Designing a minibinder against a putative spermidine/putrescine transport ATP-binding protein

The target was a putative spermidine/putrescine transport system ATP-binding protein from Hyphomicrobiales, possibly a single domain of it.

Target sequence: MNASQDKAVQVDSVCRRYGDVMAVDDVSFEVGHGEFVSLLGPSGCGKTTTLRMIAGFIMASDGTIRVNGRDVTYLPPEKREVGFVFQNYALWPHMTVAENVAFGLKLRKRDRAFIARKIEESLGVTGLSGYEDRLPRQLSGGQQQRVALARALAL

Starting binder sequence: QKLRLERITPGEEIRELVKALRKARKSGDPELVEEVLAAIRKEFAKQLGGKKVYLVYASPDDDDDDDDDDDALRSPTVIHIVVDADD

This is the structural model for those sequences.
């Protein structure tokens, strides 16, 4: 037990239930500062759900999640101080283009009017006006890259 | 069918990109941050076969100018969610 070292992430006996289905069942692990780790397992074993619980997009049903020694289990995502990178151009596939662009602004607690103007402006500059309600899978690879650019411009 | 964690030893390029990400976030330049993130995703895909890339970033104080370059207590792991082809 090192007094000068906090773990970056501690997941302690975390579960996630959807009705009678246990999507994540008693998962525990630690990630030290500066460590690189991978979550391994077959499709559907709870990898994505576990990462979403650490980030705060899904609340754990049981267990504790700590970030830098702080219990963040019930904190909203913007208060957890967790950075993450999604595969496939960092777009959330279940969110629309507008929702993807707005995501970082909402984490920074910008008001709704500011967010709406930034979405319109950034999509206009990247040639994606009218695509606000599209999902990433409805876009070409080049359009997906332009959504990622629009998100960066909106910040 | 159990989720498990494996520690990995990143190559020098990944370590340099993680440092660049920290600097990009401090600069407040969102385009630079996105470029560095894209480079990190690409490099992890090359080194890990594109299946498992997990990055955790946890910083207690983003506005702190006191930057300890060798003591990684404030250089958190960046989390990158990798979804297998069927996820």
């Amino acid at each position: 037990m090192n007094a000068s070292q906090d773990k970056a992430v501690q997941v302690d006996s975390v579960c996630r239930r959807y009705g009678d289905v246990m999507a994540v069942d008693d998962v525990s692990f630690e990630v030290g500062h500066g460590e690189f780790v991978s979550l391994l397992g077959p499709s559907g074993c709870g990898k994505t759900t576990t990462l979403r619980m650490i980030a705060g997009f899904i609340m754990a049903s049981d267990g504790t999640i700590r970030v830098n020694g702080r219990d963040v289990t019930y904190l909203p995502p913007e208060k957890r101080e967790v950075g993450f990178v999604f595969q496939n151009y960092a777009l959330w596939p279940h969110m629309t283009v507008a929702e993807n662009v707005a995501f970082g602004l909402k984490l920074r607690k910008r008001d709704r009017a500011f967010i709406a103007r930034k979405i319109e402006e950034s999509l206009g500059v990247t040639g994606l006006s009218g695509y606000e309600d599209r999902l990433p899978r409805q876009l070409s690879g080049g359009q997906q890259q332009r959504v990622a650019l629009a998100r960066a411009l909106a910040l | 069918q159990k989720l498990r964690l494996e520690r990995i030893t990143p190559g020098e390029e990944i370590r340099e990109l993680v440092k660049a990400l920290r600097k990009a976030r401090k600069s407040g330049d969102p385009e630079l941050v996105e470029e560095v993130l894209a480079a990190i995703r690409k490099e992890f895909a090359k080194q890990l076969g594109g299946k498992k890339v997990y990055l955790v970033y946890a910083s207690p104080d983003d506005d702190d100018d006191d930057d300890d370059d060798d003591d990684a207590l404030r250089s958190p792991t960046v989390i990158h969610i990798v979804v297998d082809a069927d996820d």

All structures and binding outcomes here were computed, and none was measured.

Step 1. The binder received three substitutions: Ile8 to Phe, Ala72 to Asn and Ile79 to Tyr. Ile8 had packed against target Phe36 and Val37, Ile79 had made a backbone hydrogen bond with target Gly83, and Ala72 had no steady contact. Predicted binding was about unchanged, and the starting design remained the incumbent. The variant could not be placed reliably on the target, so its contacts were unknown.

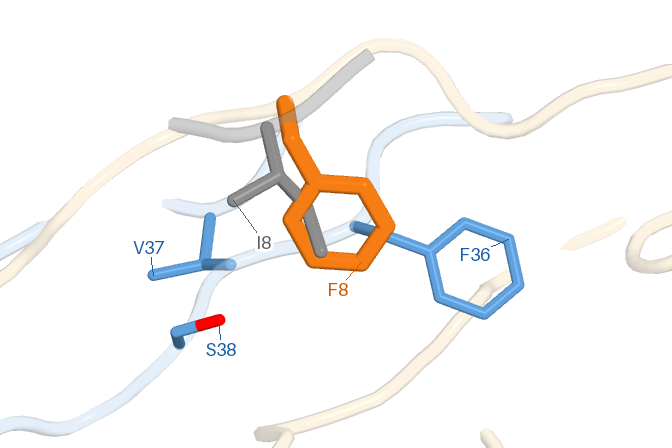
Binder Ile8 to Phe near target Phe36, Val37 and Ser38, with the old side chain gray, the new one orange and target residues blue. Here and below, any dashes link polar atoms that lie close in one sampled model; some don't hold up in repeat predictions, and the text doesn't count them.

Step 2. Binder Pro10 went to Thr, Leu37 to Arg and Leu73 to Met. Pro10 had rested on target Phe36 and the helical Leu37 on target Val85, while Leu73 had no regular partner. The variant was a poorer predicted binder and was dropped. Its position was uncertain, although putting polar groups at two nonpolar contacts was a plausible cost.

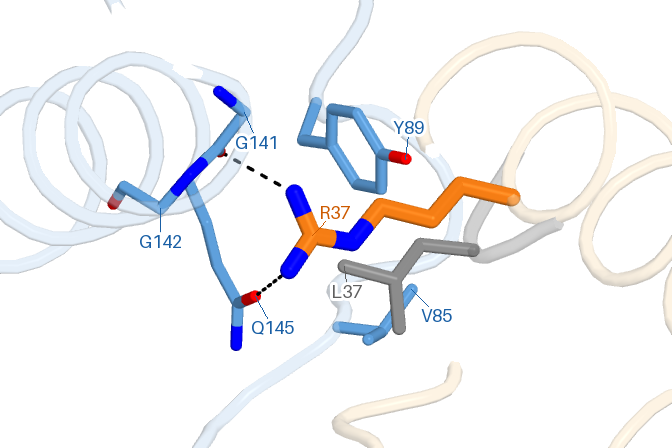
Binder Leu37 to Arg near target Val85, Tyr89 and Gln145.

Step 3. The binder substitutions were Leu3 to Asp, Tyr54 to Leu and Ser75 to His. Leu3 had touched target Leu39 and Lys47, Tyr54 had covered target Val37, Ser38, Leu39 and Leu51, and Ser75 had no steady contact. A poorer predicted binder resulted, and the incumbent stayed. No dependable arrangement emerged, but a carboxylate at position 3 may have been ill suited to packing against leucine.

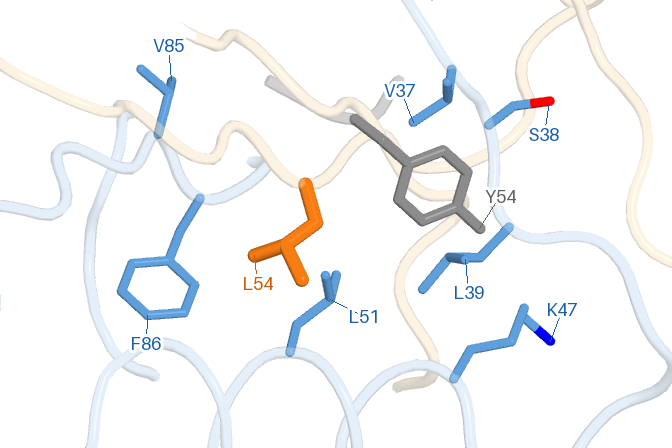
Binder Tyr54 to Leu, overlaid on the earlier pose, near target Val37, Leu39 and Leu51.

Step 4. Binder Phe44 was changed to Ala, Ile79 to Lys and Val83 to Phe. Phe44 had packed on target Phe36, Ile79 had bonded to the backbone of target Gly83, and Val83 had grazed target Thr48. This too was a poorer predicted binder and was discarded. Losing the aromatic contact might have mattered, but the model gave no trustworthy complex to check.

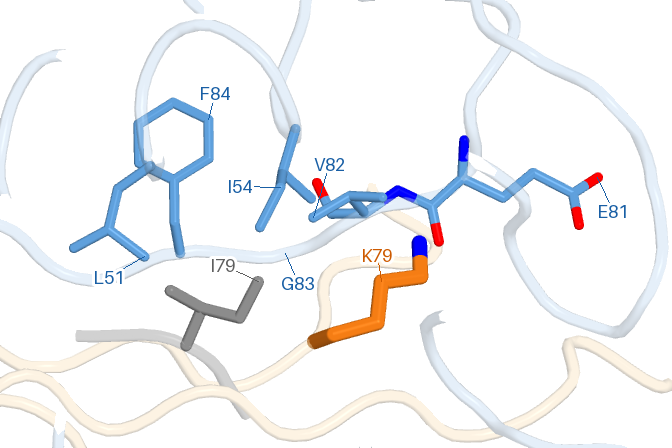
Binder Ile79 to Lys, overlaid on the earlier pose, near target Leu51, Ile54 and Gly83.

Step 5. Two binder strand residues changed, Tyr57 to Ser and His80 to Tyr. Tyr57 had lain against target Gly83 and hydrogen-bonded to its backbone, whereas His80 had no lasting contact. The variant was neither a better nor a poorer predicted binder, so the incumbent stood. Its placement was too uncertain to interpret.

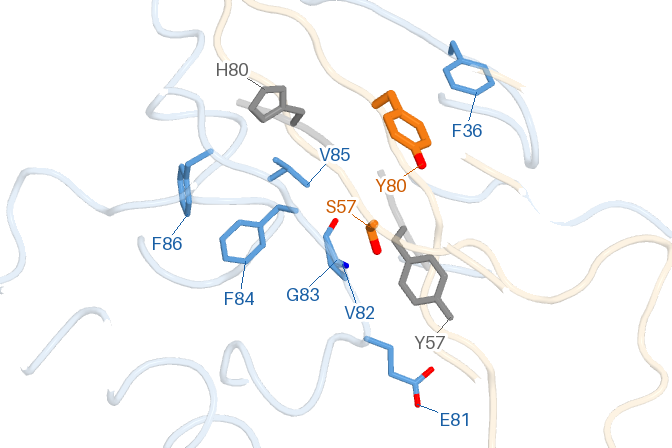
Binder Tyr57 to Ser and His80 to Tyr, overlaid on the earlier pose, near target Phe36 and Gly83.

Step 6. Binder Ala38, in the second helix, went to Gln, and Val78, in the third strand, to Ile. Neither had touched the target steadily. The variant was a better predicted binder and became the incumbent. Gln38 hydrogen-bonded to the backbone of target Phe86, Ile78 brushed target Glu35, and the binder shifted on the target. The long amide side chain probably reached a partner that alanine could not, though the paired substitutions and the shift prevented assigning credit.

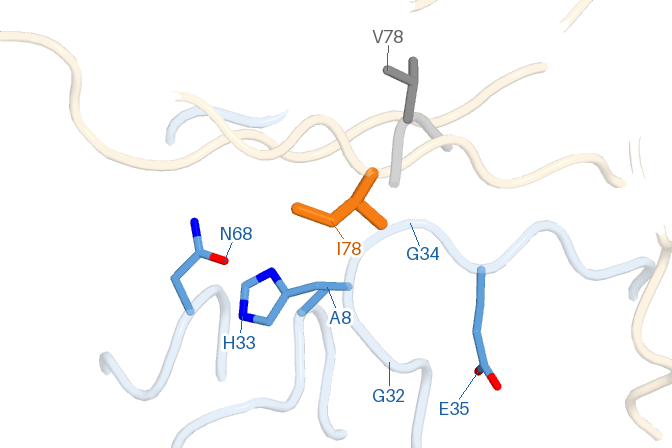
Binder Val78 to Ile near target Gly34 and Glu35, with the old binder overlaid on the new pose.

Step 7. Binder Val18 was changed to Ala and Ile79 to Phe. Val18 had packed on target Phe36, and Ile79 now only skimmed target Val37. Predicted binding was essentially level, and neither substitution was kept. Ala18 let go of target Phe36 while Phe79 took it up, so one contact may have offset the other. Binder Asp84 also lost a salt bridge with target Lys47.

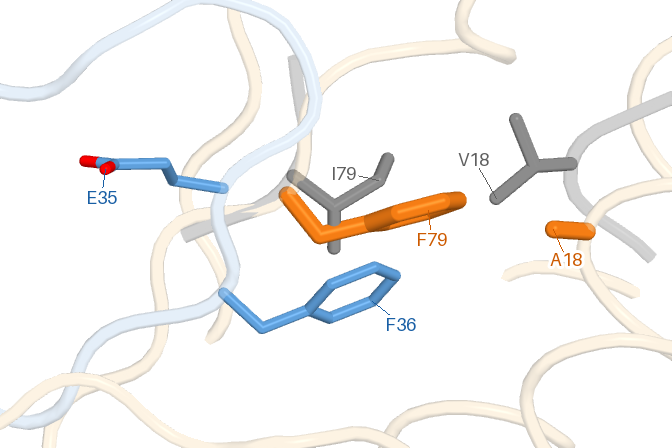
Binder Val18 to Ala and Ile79 to Phe near target Glu35 and Phe36.

Step 8. Binder Glu6 went to Arg, Arg7 to Met and Leu55 to Arg. Glu6 had paired with the backbone of target Ser38 and packed on target Leu40, Arg7 had formed a salt bridge with target Glu35, and Leu55 had both packed on and backbone-bonded to target Val85. The result was a far poorer predicted binder and was rejected. No reliable pose remained. Methionine could not sustain the salt bridge, and both arginines brought charge to nonpolar neighbors, any of which could have contributed.

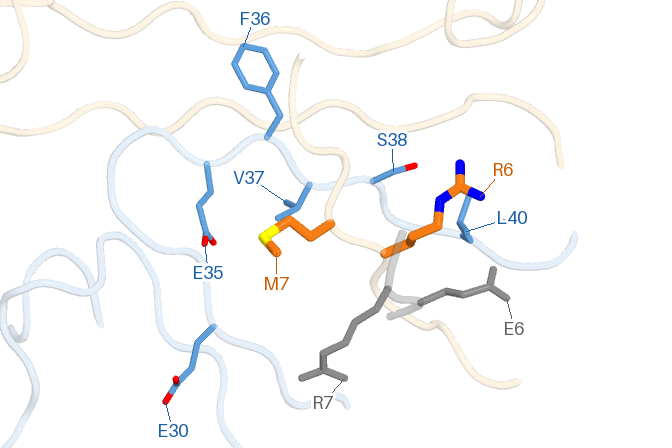
Binder Glu6 to Arg and Arg7 to Met near target Glu35, Ser38 and Leu40.

Step 9. The binder substitutions were Arg41 to Met, Ala58 to Val and Ile79 to Phe. Arg41 had packed on target Val85 and Gln87, Ala58 had lightly touched target Val9, Val67, Glu81 and Val82, and Ile79 had grazed target Val37. The variant was a comparable predicted binder, leaving the incumbent in place. Met41 kept arginine's partners and added target Phe86, Val58 packed on target Val67, and Phe79 on target Phe36. Length may therefore have mattered more than positive charge at position 41.

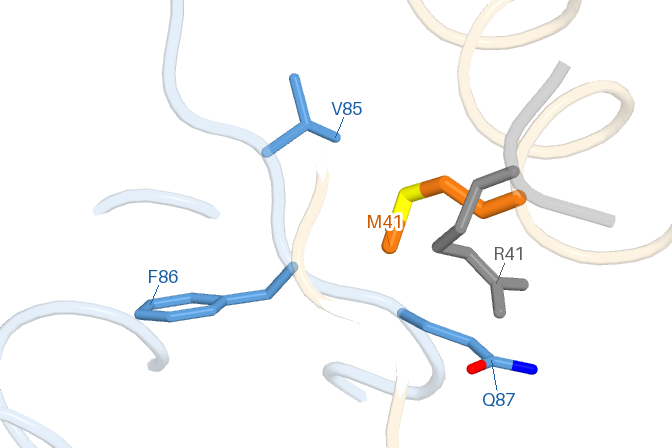
Binder Arg41 to Met near target Val85, Phe86 and Gln87.

Step 10. Binder Arg41 went to Glu and Tyr54 to Ile. Arg41 had lain on target Val85 and Gln87, and Tyr54 on target Leu51, Phe84 and Phe86. The pair gave a poorer predicted binder and was set aside. Glu41 scarcely reached its partners, Ile54 lost target Phe86, and binder Gln38 lost its hydrogen bond to that residue. The shorter side chains probably loosened this edge of the interface.

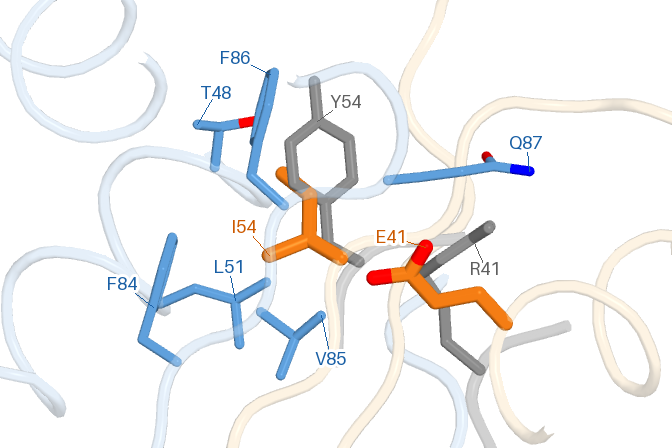
Binder Arg41 to Glu and Tyr54 to Ile near target Phe84, Val85, Phe86 and Gln87.

Step 11. Binder Arg7 was changed to Lys and Leu55 to Met. Arg7 had paired with target Glu35, and Leu55 had held target Val85 through side chain and backbone. This better predicted binder took over as the incumbent. Both new residues kept the old contacts. Elsewhere, binder Leu3 reached target Thr50, binder Ile79 packed on target Leu51, and binder His80 gained a backbone hydrogen bond with target Leu39. Unlike step 8, this step preserved the charge at 7 and the nonpolar character at 55, and it may have let the strands seat more closely.

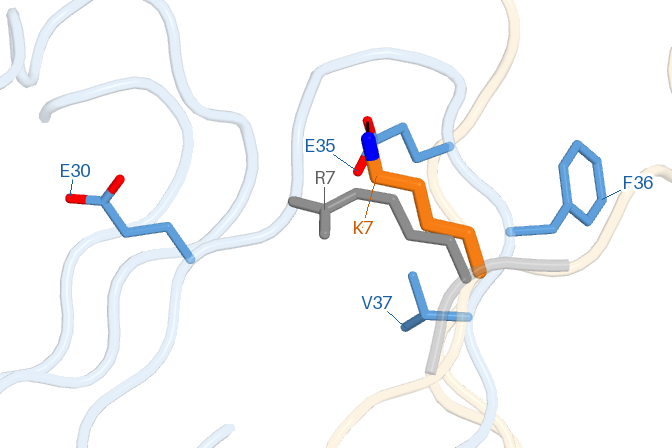
Binder Arg7 to Lys near target Glu30 and Glu35.

Step 12. Binder Leu3 went to Phe, Glu34 to His and Ile81 to Val. Leu3 had nestled among target Val27, Leu39, Cys45, Gly46, Lys47 and Thr50. Glu34 had touched target Gly142 and hydrogen-bonded to target Gln145, and Ile81 had packed on target Leu39, Lys47, Thr48 and Leu51. Predicted binding barely moved, and the incumbent was retained. Phe3 added target Phe29 and His34 bonded to target Tyr89, but Val81 lost target Thr48 and binder Ser59 lost a backbone bond with target Glu81. Gains and losses seemingly balanced.

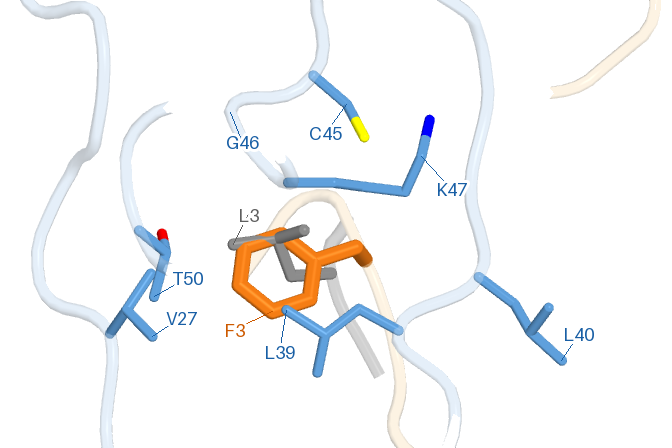
Binder Leu3 to Phe near target Val27, Leu39, Lys47 and Thr50.

Step 13. The binder substitutions were Glu6 to Gln, Tyr54 to Glu and Val56 to Leu. Glu6 had contacted target Ser38 and Leu40, Tyr54 target Thr48, Phe84 and Phe86, and Val56 target Leu51 and Phe84. Together they made a better predicted binder, the new incumbent. Gln6 behaved as before. Glu54 formed a salt bridge with target Arg52, which the leucine and isoleucine tried there could not have done, and Leu56 spread across target Leu51, Ile54, Ala55 and Val82. The charge pair and fuller packing likely outweighed contacts lost at binder Leu3, Ser59 and Thr77, although no substitution was tested alone.

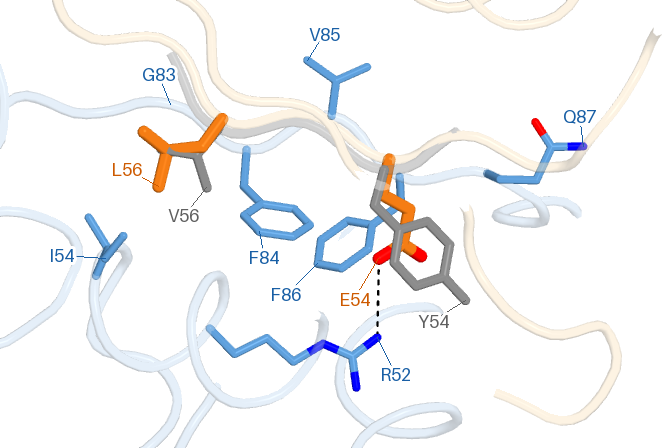
Binder Tyr54 to Glu and Val56 to Leu near target Arg52, Ile54 and Phe84.

Step 14. Binder Leu56 went to Phe, Ile79 to Val and His80 to Tyr. Leu56 had covered target Leu51, Ile54, Ala55 and Val82, and Ile79 target Val9, Val31, Val37 and Leu51. His80 had packed on target Ser38 and made backbone bonds with target Val37 and Leu39. The variant was a poorer predicted binder and was not kept. Phe56 added target Val9, but Val79 lost target Val9, Val37 and Leu51, and Tyr80 bonded to target Glu35 and Val37 instead. The strand appeared to have slipped, and binder Leu3 lost part of its packing too.

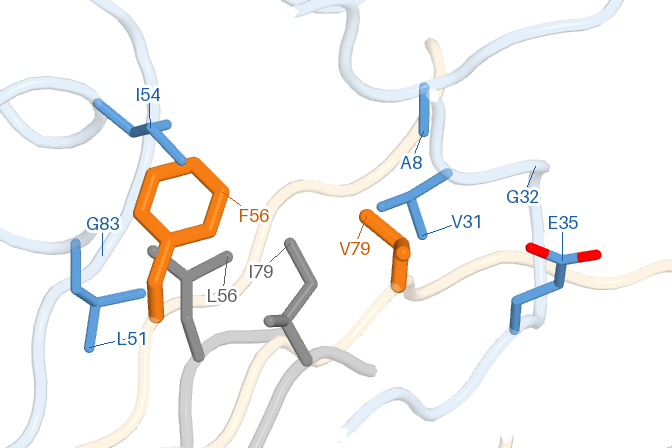
Binder Leu56 to Phe and Ile79 to Val near target Ala8, Val31, Leu51 and Ile54.

Step 15. Binder Glu35 was changed to Phe, His80 to Val and Ala85 to Asp. Only His80 had steady partners, target Val37, Ser38 and Leu39. The variant was an equivalent predicted binder, and the incumbent stayed. Val80 kept the backbone bonds but no longer packed on target Ser38, while the other two positions still made no steady contact. Position 80 evidently worked mainly through its backbone.

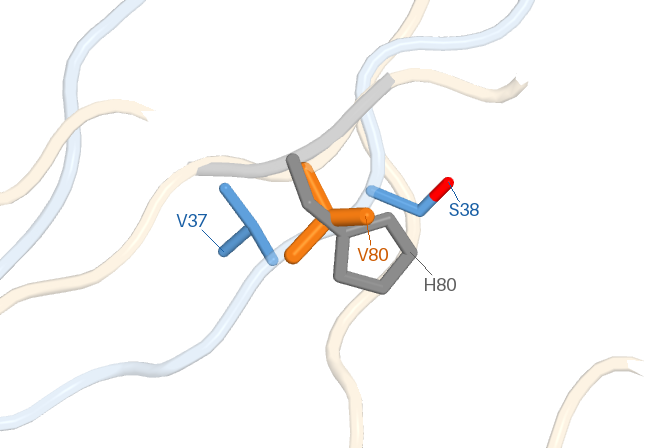
Binder His80 to Val near target Val37 and Ser38.

Step 16. Binder Ala58 went to Val, Ser59 to Pro and Ala85 to Asp. Ala58 had brushed target Glu81 and Val82, the Ser59 backbone had hydrogen-bonded to target Asn68, and Ala85 had no steady contact. A better predicted binder emerged and replaced the incumbent. Val58 and Pro59 touched the target only lightly, around Asn68, and Asp85 stayed free, so the contacts did not explain the gain. Proline may have stiffened the loop. The other two substitutions had each appeared in a neutral step, though in different company.

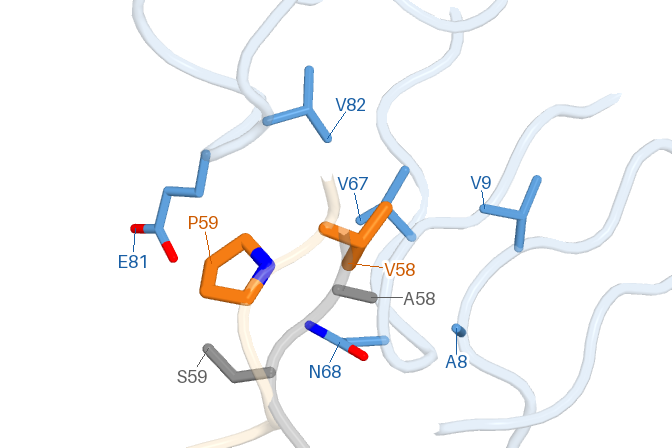
Binder Ala58 to Val and Ser59 to Pro near target Val67, Asn68, Glu81 and Val82.

Step 17. Binder Leu3 was changed to Ile and His80 to Val. Leu3 had sat among target Val27, Leu39, Cys45, Gly46, Lys47 and Thr50, and His80 along target Val37 to Leu39. Predicted binding was much the same, so neither substitution was adopted. Ile3 lost target Cys45 and Thr50, while Val80 kept its backbone bonds and added one to target Ser38, and binder Ile79 reached target Leu39. These small changes may have canceled out.

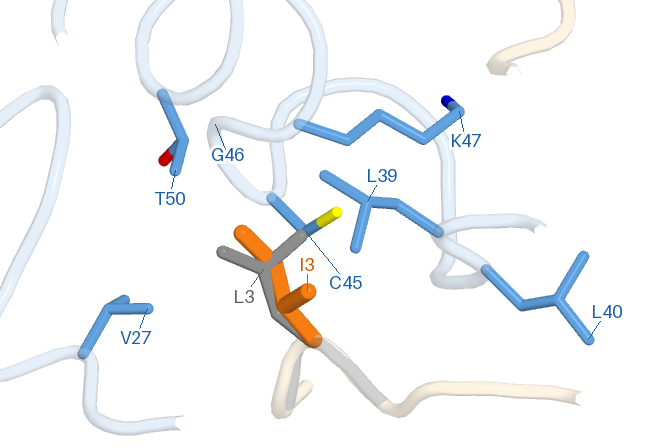
Binder Leu3 to Ile near target Val27, Leu39, Cys45 and Thr50.

The best design came from step 16 and carried the substitutions of steps 6, 11, 13 and 16. It was a far better predicted binder than the start, with a confidently modeled interface.

Final binder sequence: QKLRLQKITPGEEIRELVKALRKARKSGDPELVEEVLQAIRKEFAKQLGGKKVEMLYVPPDDDDDDDDDDDALRSPTIIHIVVDDDD

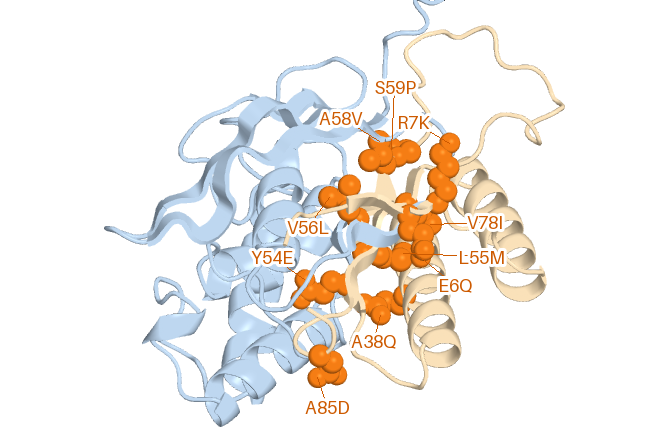
The final complex, with the target pale blue, the binder pale orange and side chains that differ from the start as orange spheres.

The predictions favored a binder that paired its strands with the target's backbone. Binder residues 4, 6 and 8 bonded to target Leu40, Ser38 and Phe36, residues 78 and 80 to target Glu35, Val37 and Leu39, and residues 55 and 57 to target Val85 and Gly83.

Nonpolar side chains filled the spaces between these pairings. The favored design had Leu56, Ile79 and Ile81 around target Leu51, Met55 and Leu37 on target Val85, and Ile8, Pro10, Ile14, Val18 and Phe44 around target Phe36. Binder position 3 accepted Leu, Ile or Phe beside target Leu39. The favored polar residues were Lys7 facing target Glu35, Glu54 facing target Arg52, and Gln38 reaching the backbone of target Phe86, with a long side chain such as Arg or Met at binder position 41.

The predictions disfavored variants that put charge at binder positions 3, 37 or 55, removed the positive charge at 7, placed Glu at 41, or combined Phe56 and Tyr80 with a smaller residue at 79. Because every step changed several residues, these preferences remained inferences from combinations.